User: The target is an iron chaperone from Actinomycetes, or possibly one domain of it: MDVDEYMAGVPAERRAVLEEVRTLCQRELTGFTEVIAYRMPSYLREGVAEVAFASQRQYISLYFLRRDVLDAHNLTGLDVGKGCIRYRRPEAIDLGLIRALLAATAASTGPVC

The starting design is a 73-residue minibinder: SFLEEILEEFAEQNLPQNFDLFFAILYDYIDNNDPDDEEVKEFTKALEKIMEKTGDPEIREKLRELLDKLKKN

Backbone model:
């Protein structure tokens, strides 16, 4: 399975926004490699995964694995896990925030968490 | 199962390069999917096996955190 095949299997109500998330990942994460890892689209720099996203059974997960990235942004009101943000409604995804998190990832030299 | 597939993929990729993604995915899954007793048993056995194989103390501590989280379920 590749990322194109993954996207084709995404539920219709999530596909448009996740295609936009994918486009932002490809645009902002220059020098990263896009692969499927752990059954989800993942973005690796020098073999280390730093970003991923998944359409899960009941929610969307967006993973930002650099420790300083999520800590440096206002995530009030969001469902935040360890290194991830969860969205139960696709329309709640703020693409401006996602772009900011991706740009911060690309610029980060901190530890991966 | 999803857990079984994630555990199998992790074992194939060798620990240090993908562990942080592995940890984030599993931590998220346990938080939001309430694994049943059989999944908890399967996952516990697999994590304990991985922990016995690794000598890295940081990885061992994160694996313990996952195990503790499963027990609170």
């Amino acid at each position: 399975m590749d990322v194109d095949e993954y996207m084709a299997g995404v539920p219709a109500e999530r596909r448009a926004v996740l295609e936009e998330v994918r486009t932002l990942c490809q645009r902002e994460l220059t020098g990263f490699t896009e692969v499927i890892a752990y059954r989800m689209p993942s973005y690796l720099r020098e073999g280390v995964a730093e970003v991923a996203f998944a359409s899960q059974r009941q929610y969307i997960s967006l993973y930002f694995l650099r420790r300083d990235v999520l800590d440096a942004h206002n995530l009030t009101g969001l469902d935040v896990g360890k290194g991830c943000i969860r969205y139960r409604r696709p329309e709640a995804i703020d693409l401006g925030l996602i772009r900011a998190l991706l740009a911060a990832t690309a610029a980060s030299t901190g530890p991966v968490c | 199962s999803f857990l079984e597939e994630i555990l199998e993929e992790f074992a194939e990729q060798n620990l240090p390069q993908n562990f942080d993604l592995f940890f984030a995915i599993l931590y998220d899954y346990i938080d939001n999917n309430d694994p049943d007793d059989e999944e908890v048993k399967e996952f516990t056995k697999a994590l304990e096996k991985i922990m016995e194989k690794t000598g890295d103390p940081e990885i061992r501590e994160k694996l313990r955190e996952l195990l503790d989280k499963l027990k609170k379920n």

Where does it sit?

Expert: Mostly on the target's strands and adjoining loops. The binder's first helix lies against target Tyr38 and Arg39, and its second runs across Tyr38, Met40, Tyr63, Tyr59, Lys82 and Arg86. Every structure and binding change here is computed, not measured.

User: In the first helix, binder Phe10 rests against target Tyr38. Would F10L strengthen the grip?

Expert: No, predicted binding stays roughly where it was, so the substitution is not kept. Leu10 makes no lasting contact with the target, while binder Phe2 picks up target Met40. The phenylalanine's contact seems dispensable.

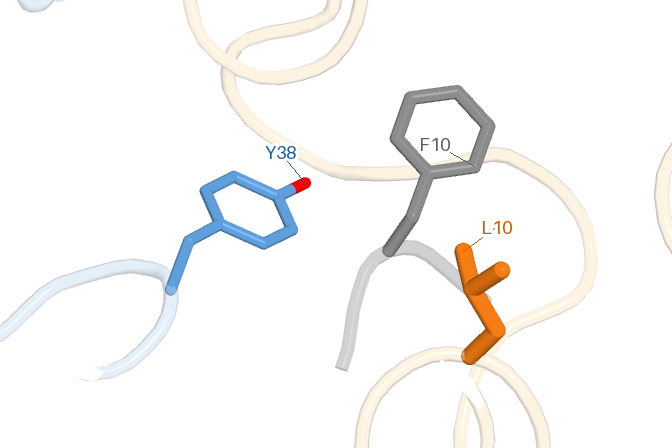
F10L beside target Tyr38, with the old side chain gray, the new one orange and target residues blue. Only one of the repeated predictions is pictured each time, with dashes for its possible hydrogen bonds; the text goes by what most predictions agree on, which may be fewer bonds.

User: Before I put F10Y on the order sheet, at that same spot against Tyr38, does it hurt binding?

Expert: No, it is predicted to help, and this becomes the working design. Tyr10 still lies against target Tyr38. Its hydroxyl may suit a partly exposed edge, but no new hydrogen bond explains the gain.

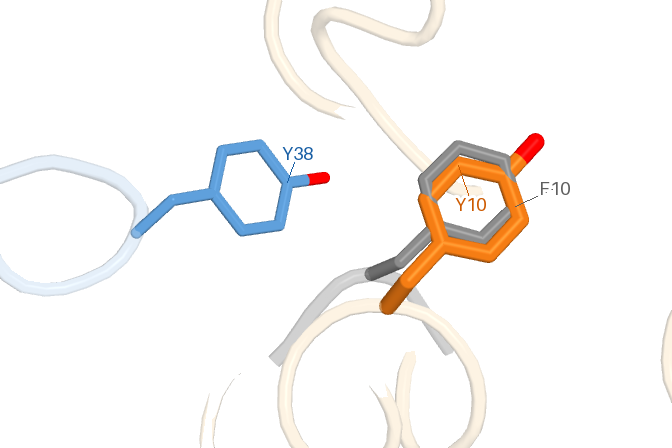
F10Y beside target Tyr38.

User: Binder Asp28, in the second helix, hydrogen-bonds to target Tyr59, Ser61 and Tyr63, touches Cys84 and forms a salt bridge with Arg86. Does D28K weaken binding?

Expert: Yes, severely in the prediction, so Asp28 stays. The variant cannot be placed reliably on the target. Lysine probably fails because it cannot accept those hydrogen bonds and brings a positive charge up to Arg86.

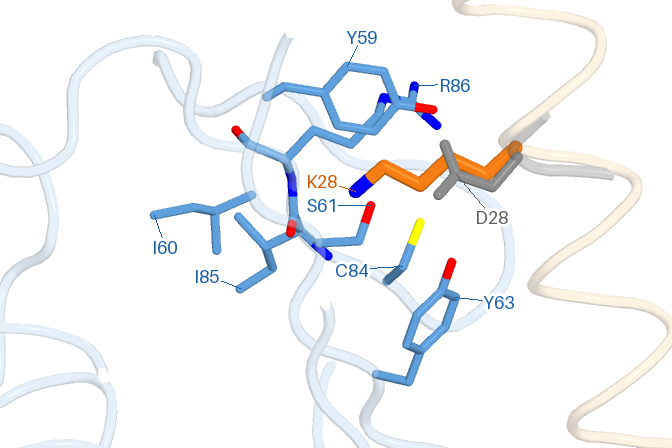
D28K overlaid on the working design's pose, near target Tyr59, Ser61, Tyr63, Cys84 and Arg86.

User: Next door, binder Tyr27 leans on target Lys82. Does Y27A hurt binding?

Expert: Yes, modelled binding drops, so Tyr27 stays. Alanine has no stable reach to the target, and binder Phe2, Ile6 and Gln17 each lose a contact too. The ring likely gives the lysine's long side chain a surface to lie on and helps seat the binder.

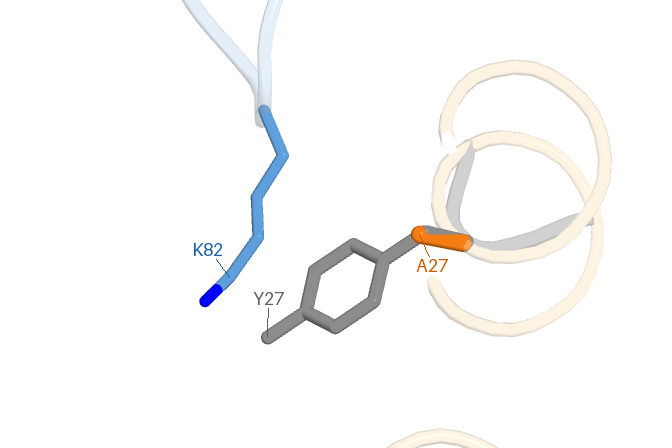
Y27A beside target Lys82.

User: Binder Glu65, in the fourth helix, forms a salt bridge with the same lysine. How does E65K stack up against the working design?

Expert: Roughly level in the prediction, and it is not adopted. Lys65 loses the bridge and finds no regular partner. That ion pair is probably exposed to water and worth little.

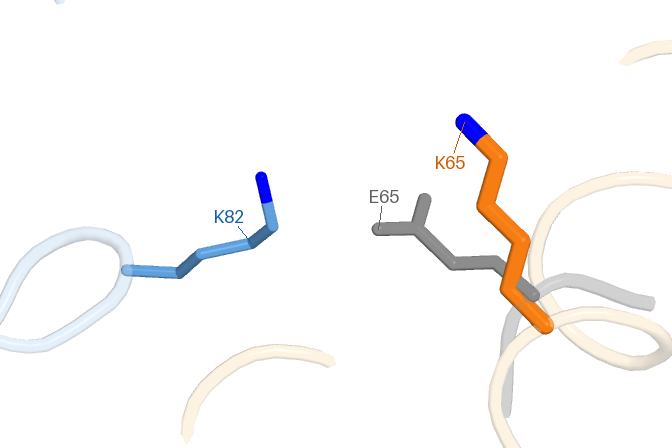
E65K near target Lys82.

User: The next trial pairs N18L and N32M in the second helix. Binder Asn18 touches target Ala49 and hydrogen-bonds to its backbone; Asn32 touches target Tyr59 and Arg86 and hydrogen-bonds to Arg88. Is the pair deleterious?

Expert: No, it is predicted to be advantageous, and both join the working design. Leu18 nestles against target Tyr38 and Leu44, while Met32 keeps Tyr59 and Arg86. Binder Gln17 shifts onto target Gly47 and Val48. Added nonpolar contact plausibly outweighs the lost hydrogen bonds, though neither substitution can be credited alone.

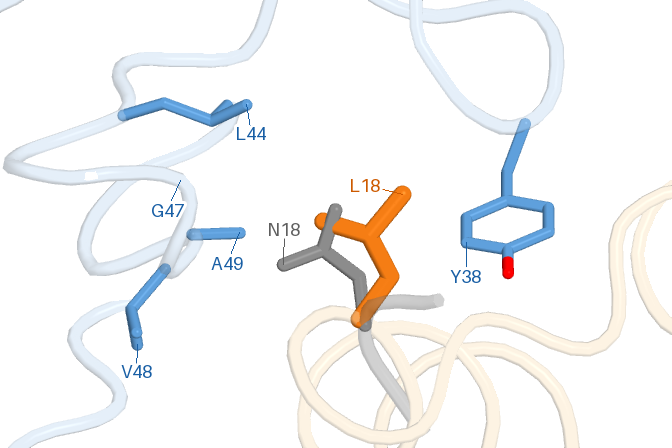
N18L among target Tyr38, Leu44, Gly47, Val48 and Ala49.

User: Binder Ala24 sits against target Tyr63, and Met32 against target Tyr59 and Arg86. Would A24E with M32F tighten the grip?

Expert: No, the computed grip weakens, and neither is kept. Glu24 adds target Leu65 and a hydrogen bond to the Gly83 backbone, and Phe32 adds Gln58 and Arg88. Burying a charge at position 24 may cost more than these contacts repay, but the phenylalanine could also be responsible.

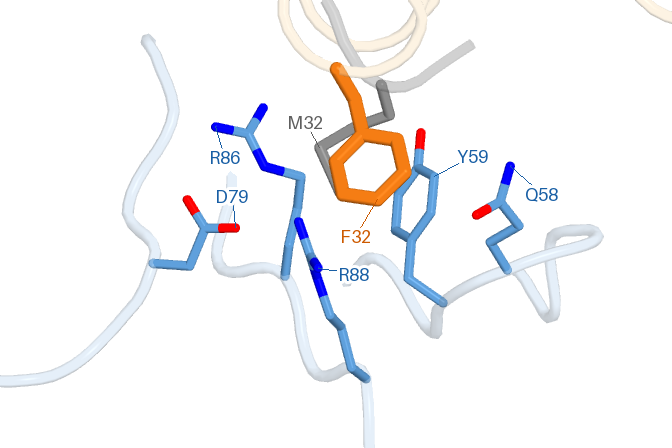
M32F near target Gln58, Tyr59, Arg86 and Arg88.

User: Binder Ile25, midway along the second helix, touches target Tyr38, Met40 and Tyr63. Before I order I25M, does it hurt binding?

Expert: Yes, predicted binding suffers badly, so Ile25 stays. Methionine keeps Met40 and Tyr63 but loses Tyr38. Both side chains are hydrophobic, so shape probably matters: branched isoleucine seems to fill this space as a flexible, unbranched chain cannot.

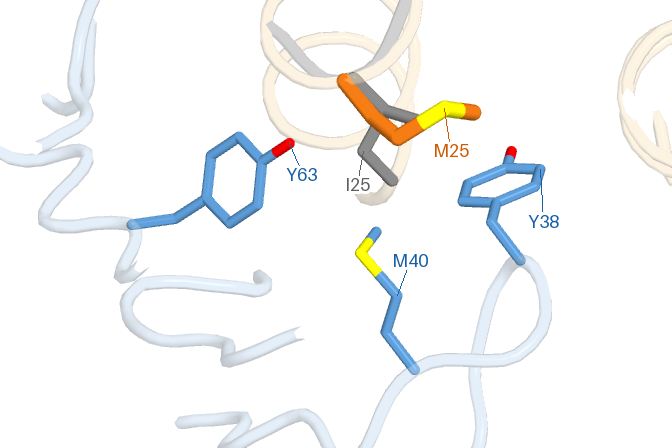
I25M among target Tyr38, Met40 and Tyr63.

User: Binder Phe2 touches target Arg39 and Gln56, and binder Gln17 touches target Gly47 and Val48. Does F2W with Q17P weaken binding?

Expert: Yes, the prediction is weaker, and both are dropped. Trp2 keeps the same partners. Pro17 keeps Val48, loses Gly47 and gains a backbone hydrogen bond with Ala49. These contacts don't clearly explain the decline or show which substitution causes it.

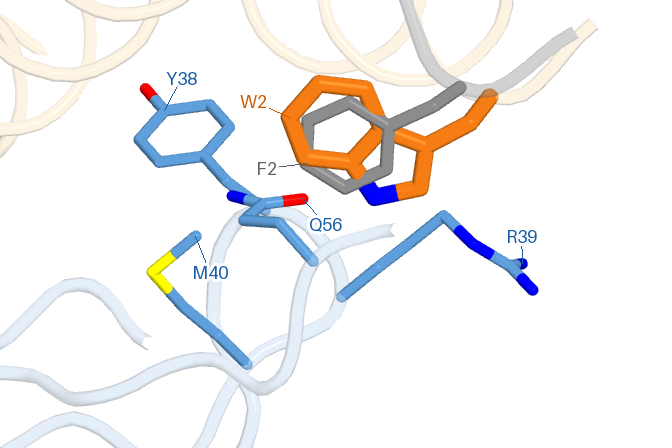
F2W near target Tyr38, Arg39, Met40 and Gln56.

User: In the first helix, binder Ile6 meets target Tyr38 and Arg39. Does I6V hurt binding?

Expert: No, it is predicted to help, and Val6 enters the working design. It touches only Tyr38, while binder Asp20 gains contact with target Cys113 and binder Asn33 hydrogen-bonds to target Tyr59. The smaller side chain may let the whole binder settle better.

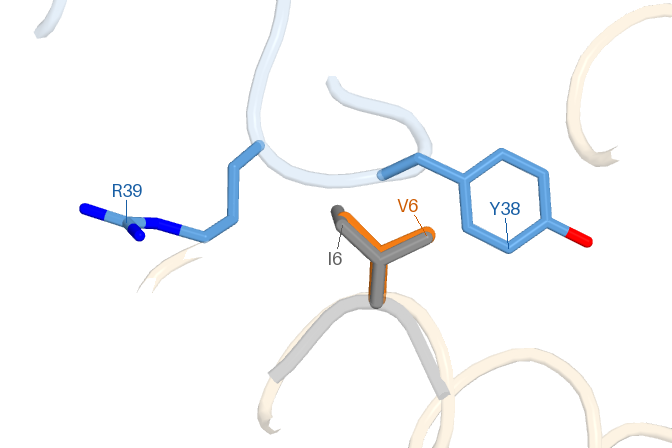
I6V beside target Tyr38 and Arg39.

User: Binder Glu5 forms a salt bridge with target Arg39, and binder Asp31 with target Arg86. How does E5D with D31E compare with the working design?

Expert: About level in computed binding, so neither carries forward. Both bridges survive, presumably because the flexible arginines adjust to acids of either length.

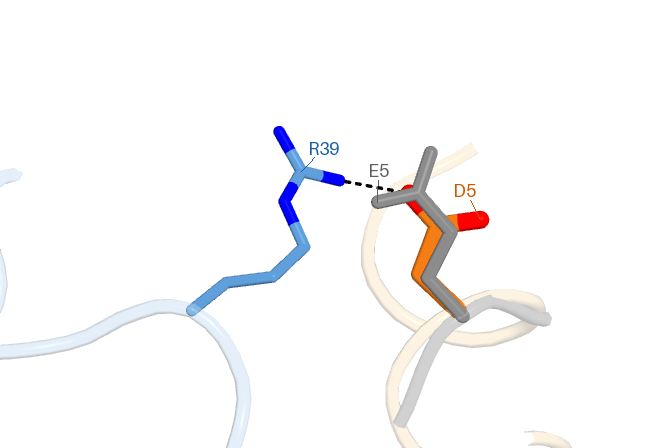
E5D beside target Arg39.

User: Now F2L with L21R. Binder Phe2 touches target Arg39 and Gln56, and Leu21 sits among target Tyr38, Ala49, Ala52 and Leu65. Is this deleterious?

Expert: Yes, strongly so in the prediction, and both are discarded. No dependable bound arrangement emerges. A long, charged arginine in that nonpolar pocket is the likelier cause, although Leu2 may contribute.

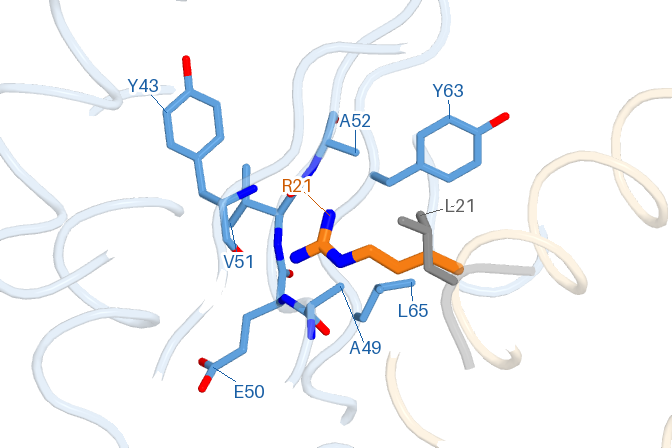
L21R overlaid on the working design's pose, near target Ala49, Ala52, Tyr63 and Leu65.

User: Binder Phe22, in the second helix, lies against target Tyr38. Would F22L strengthen the grip?

Expert: No, it is predicted to loosen it, so Phe22 stays. Leucine still touches Tyr38, so the partners alone don't explain the loss. The larger, flat ring may cover the tyrosine better or brace the binder's own helices.

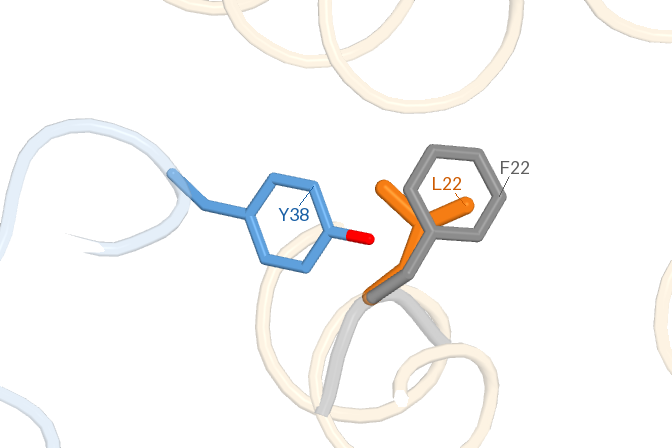
F22L beside target Tyr38.

User: Binder Lys62, in the fourth helix, only grazes target Cys113. Before K62R goes on the order sheet, does it hurt binding?

Expert: No, it is essentially neutral in the model, and it is not kept. Arginine brushes Cys113 just as lightly, which suggests this fringe position contributes little.

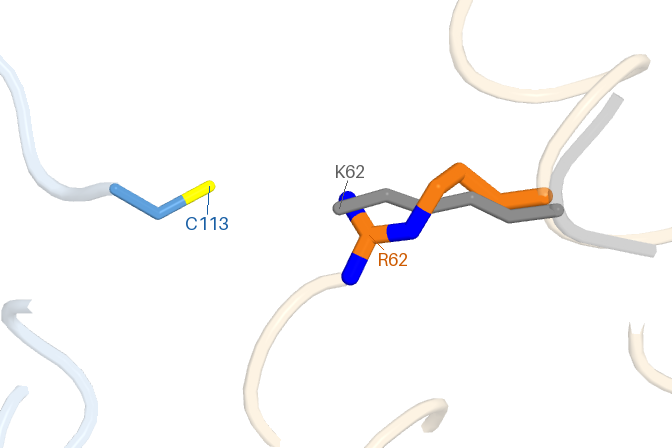
K62R near target Cys113.

User: Take F2V with A24D, where binder Phe2 touches target Arg39 and Gln56, and Ala24 touches target Tyr63. Does the pair weaken binding?

Expert: Yes, by a large predicted margin, so both are dropped. Val2 scarcely reaches Arg39, Asp24 stays against Tyr63, and binder Asp20 and Asn33 lose their contacts. An acid at position 24 again looks costly to bury, but the missing ring at position 2 could matter too.

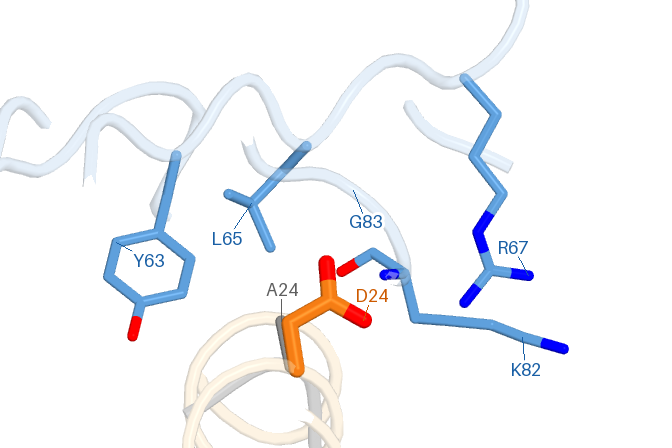
A24D near target Tyr63, Leu65, Arg67, Lys82 and Gly83.

User: What about F2A with M32I? Binder Phe2 has those same partners, and Met32 lies on target Tyr59 and Arg86. Does this hurt binding?

Expert: Yes, it is expected to hurt, and neither is adopted. Ala2 hardly meets Arg39. Ile32 keeps methionine's partners, but binder Asn33 loses its hydrogen bond to target Tyr59. Lost packing at position 2 or a branched side chain at 32 could be the cause.

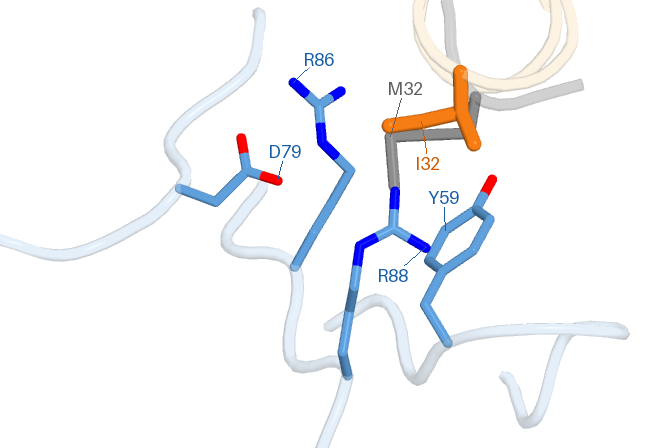
M32I near target Tyr59, Asp79, Arg86 and Arg88.

User: Which design is best overall, and what does this target want from a binder?

Expert: The best carries I6V, F10Y, N18L and N32M. It is predicted to bind far better than the starting design, with a confidently modelled interface.

Its sequence is: SFLEEVLEEYAEQNLPQLFDLFFAILYDYIDMNDPDDEEVKEFTKALEKIMEKTGDPEIREKLRELLDKLKKN

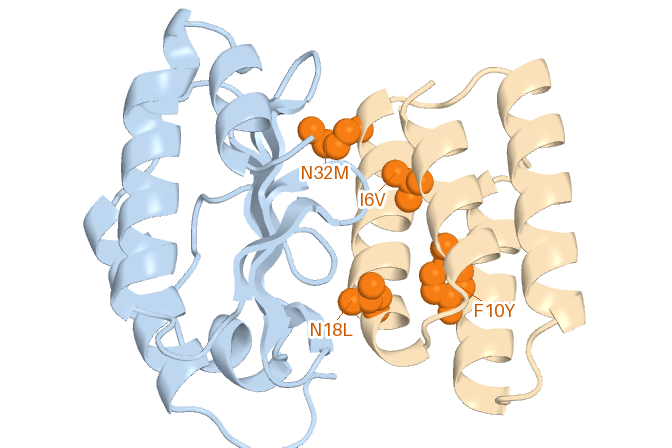
The final complex, with the target pale blue, the binder pale orange and side chains that differ from the start as orange spheres.

The predictions favor a closely fitted nonpolar surface around target Tyr38, Met40 and Tyr63. On the binder, that means branched Ile25, aromatic Phe22 and Tyr10, compact Val6 and probably Leu21. Leu18 and Met32 are favored as a pair.

Beside that surface, they favor binder Asp28 facing target Ser61, Tyr63 and Arg86, and the ring of binder Tyr27 against target Lys82. Binder Phe2 and the small Ala24 look worth keeping, though both are only ever changed alongside another residue. Binder positions 5 and 31 appear to accept either acid, and 62 and 65 seem tolerant.

The predictions argue against a positive charge at binder position 28, methionine at 25, smaller side chains at 22 and 27 and, less certainly, charges at 21 or 24.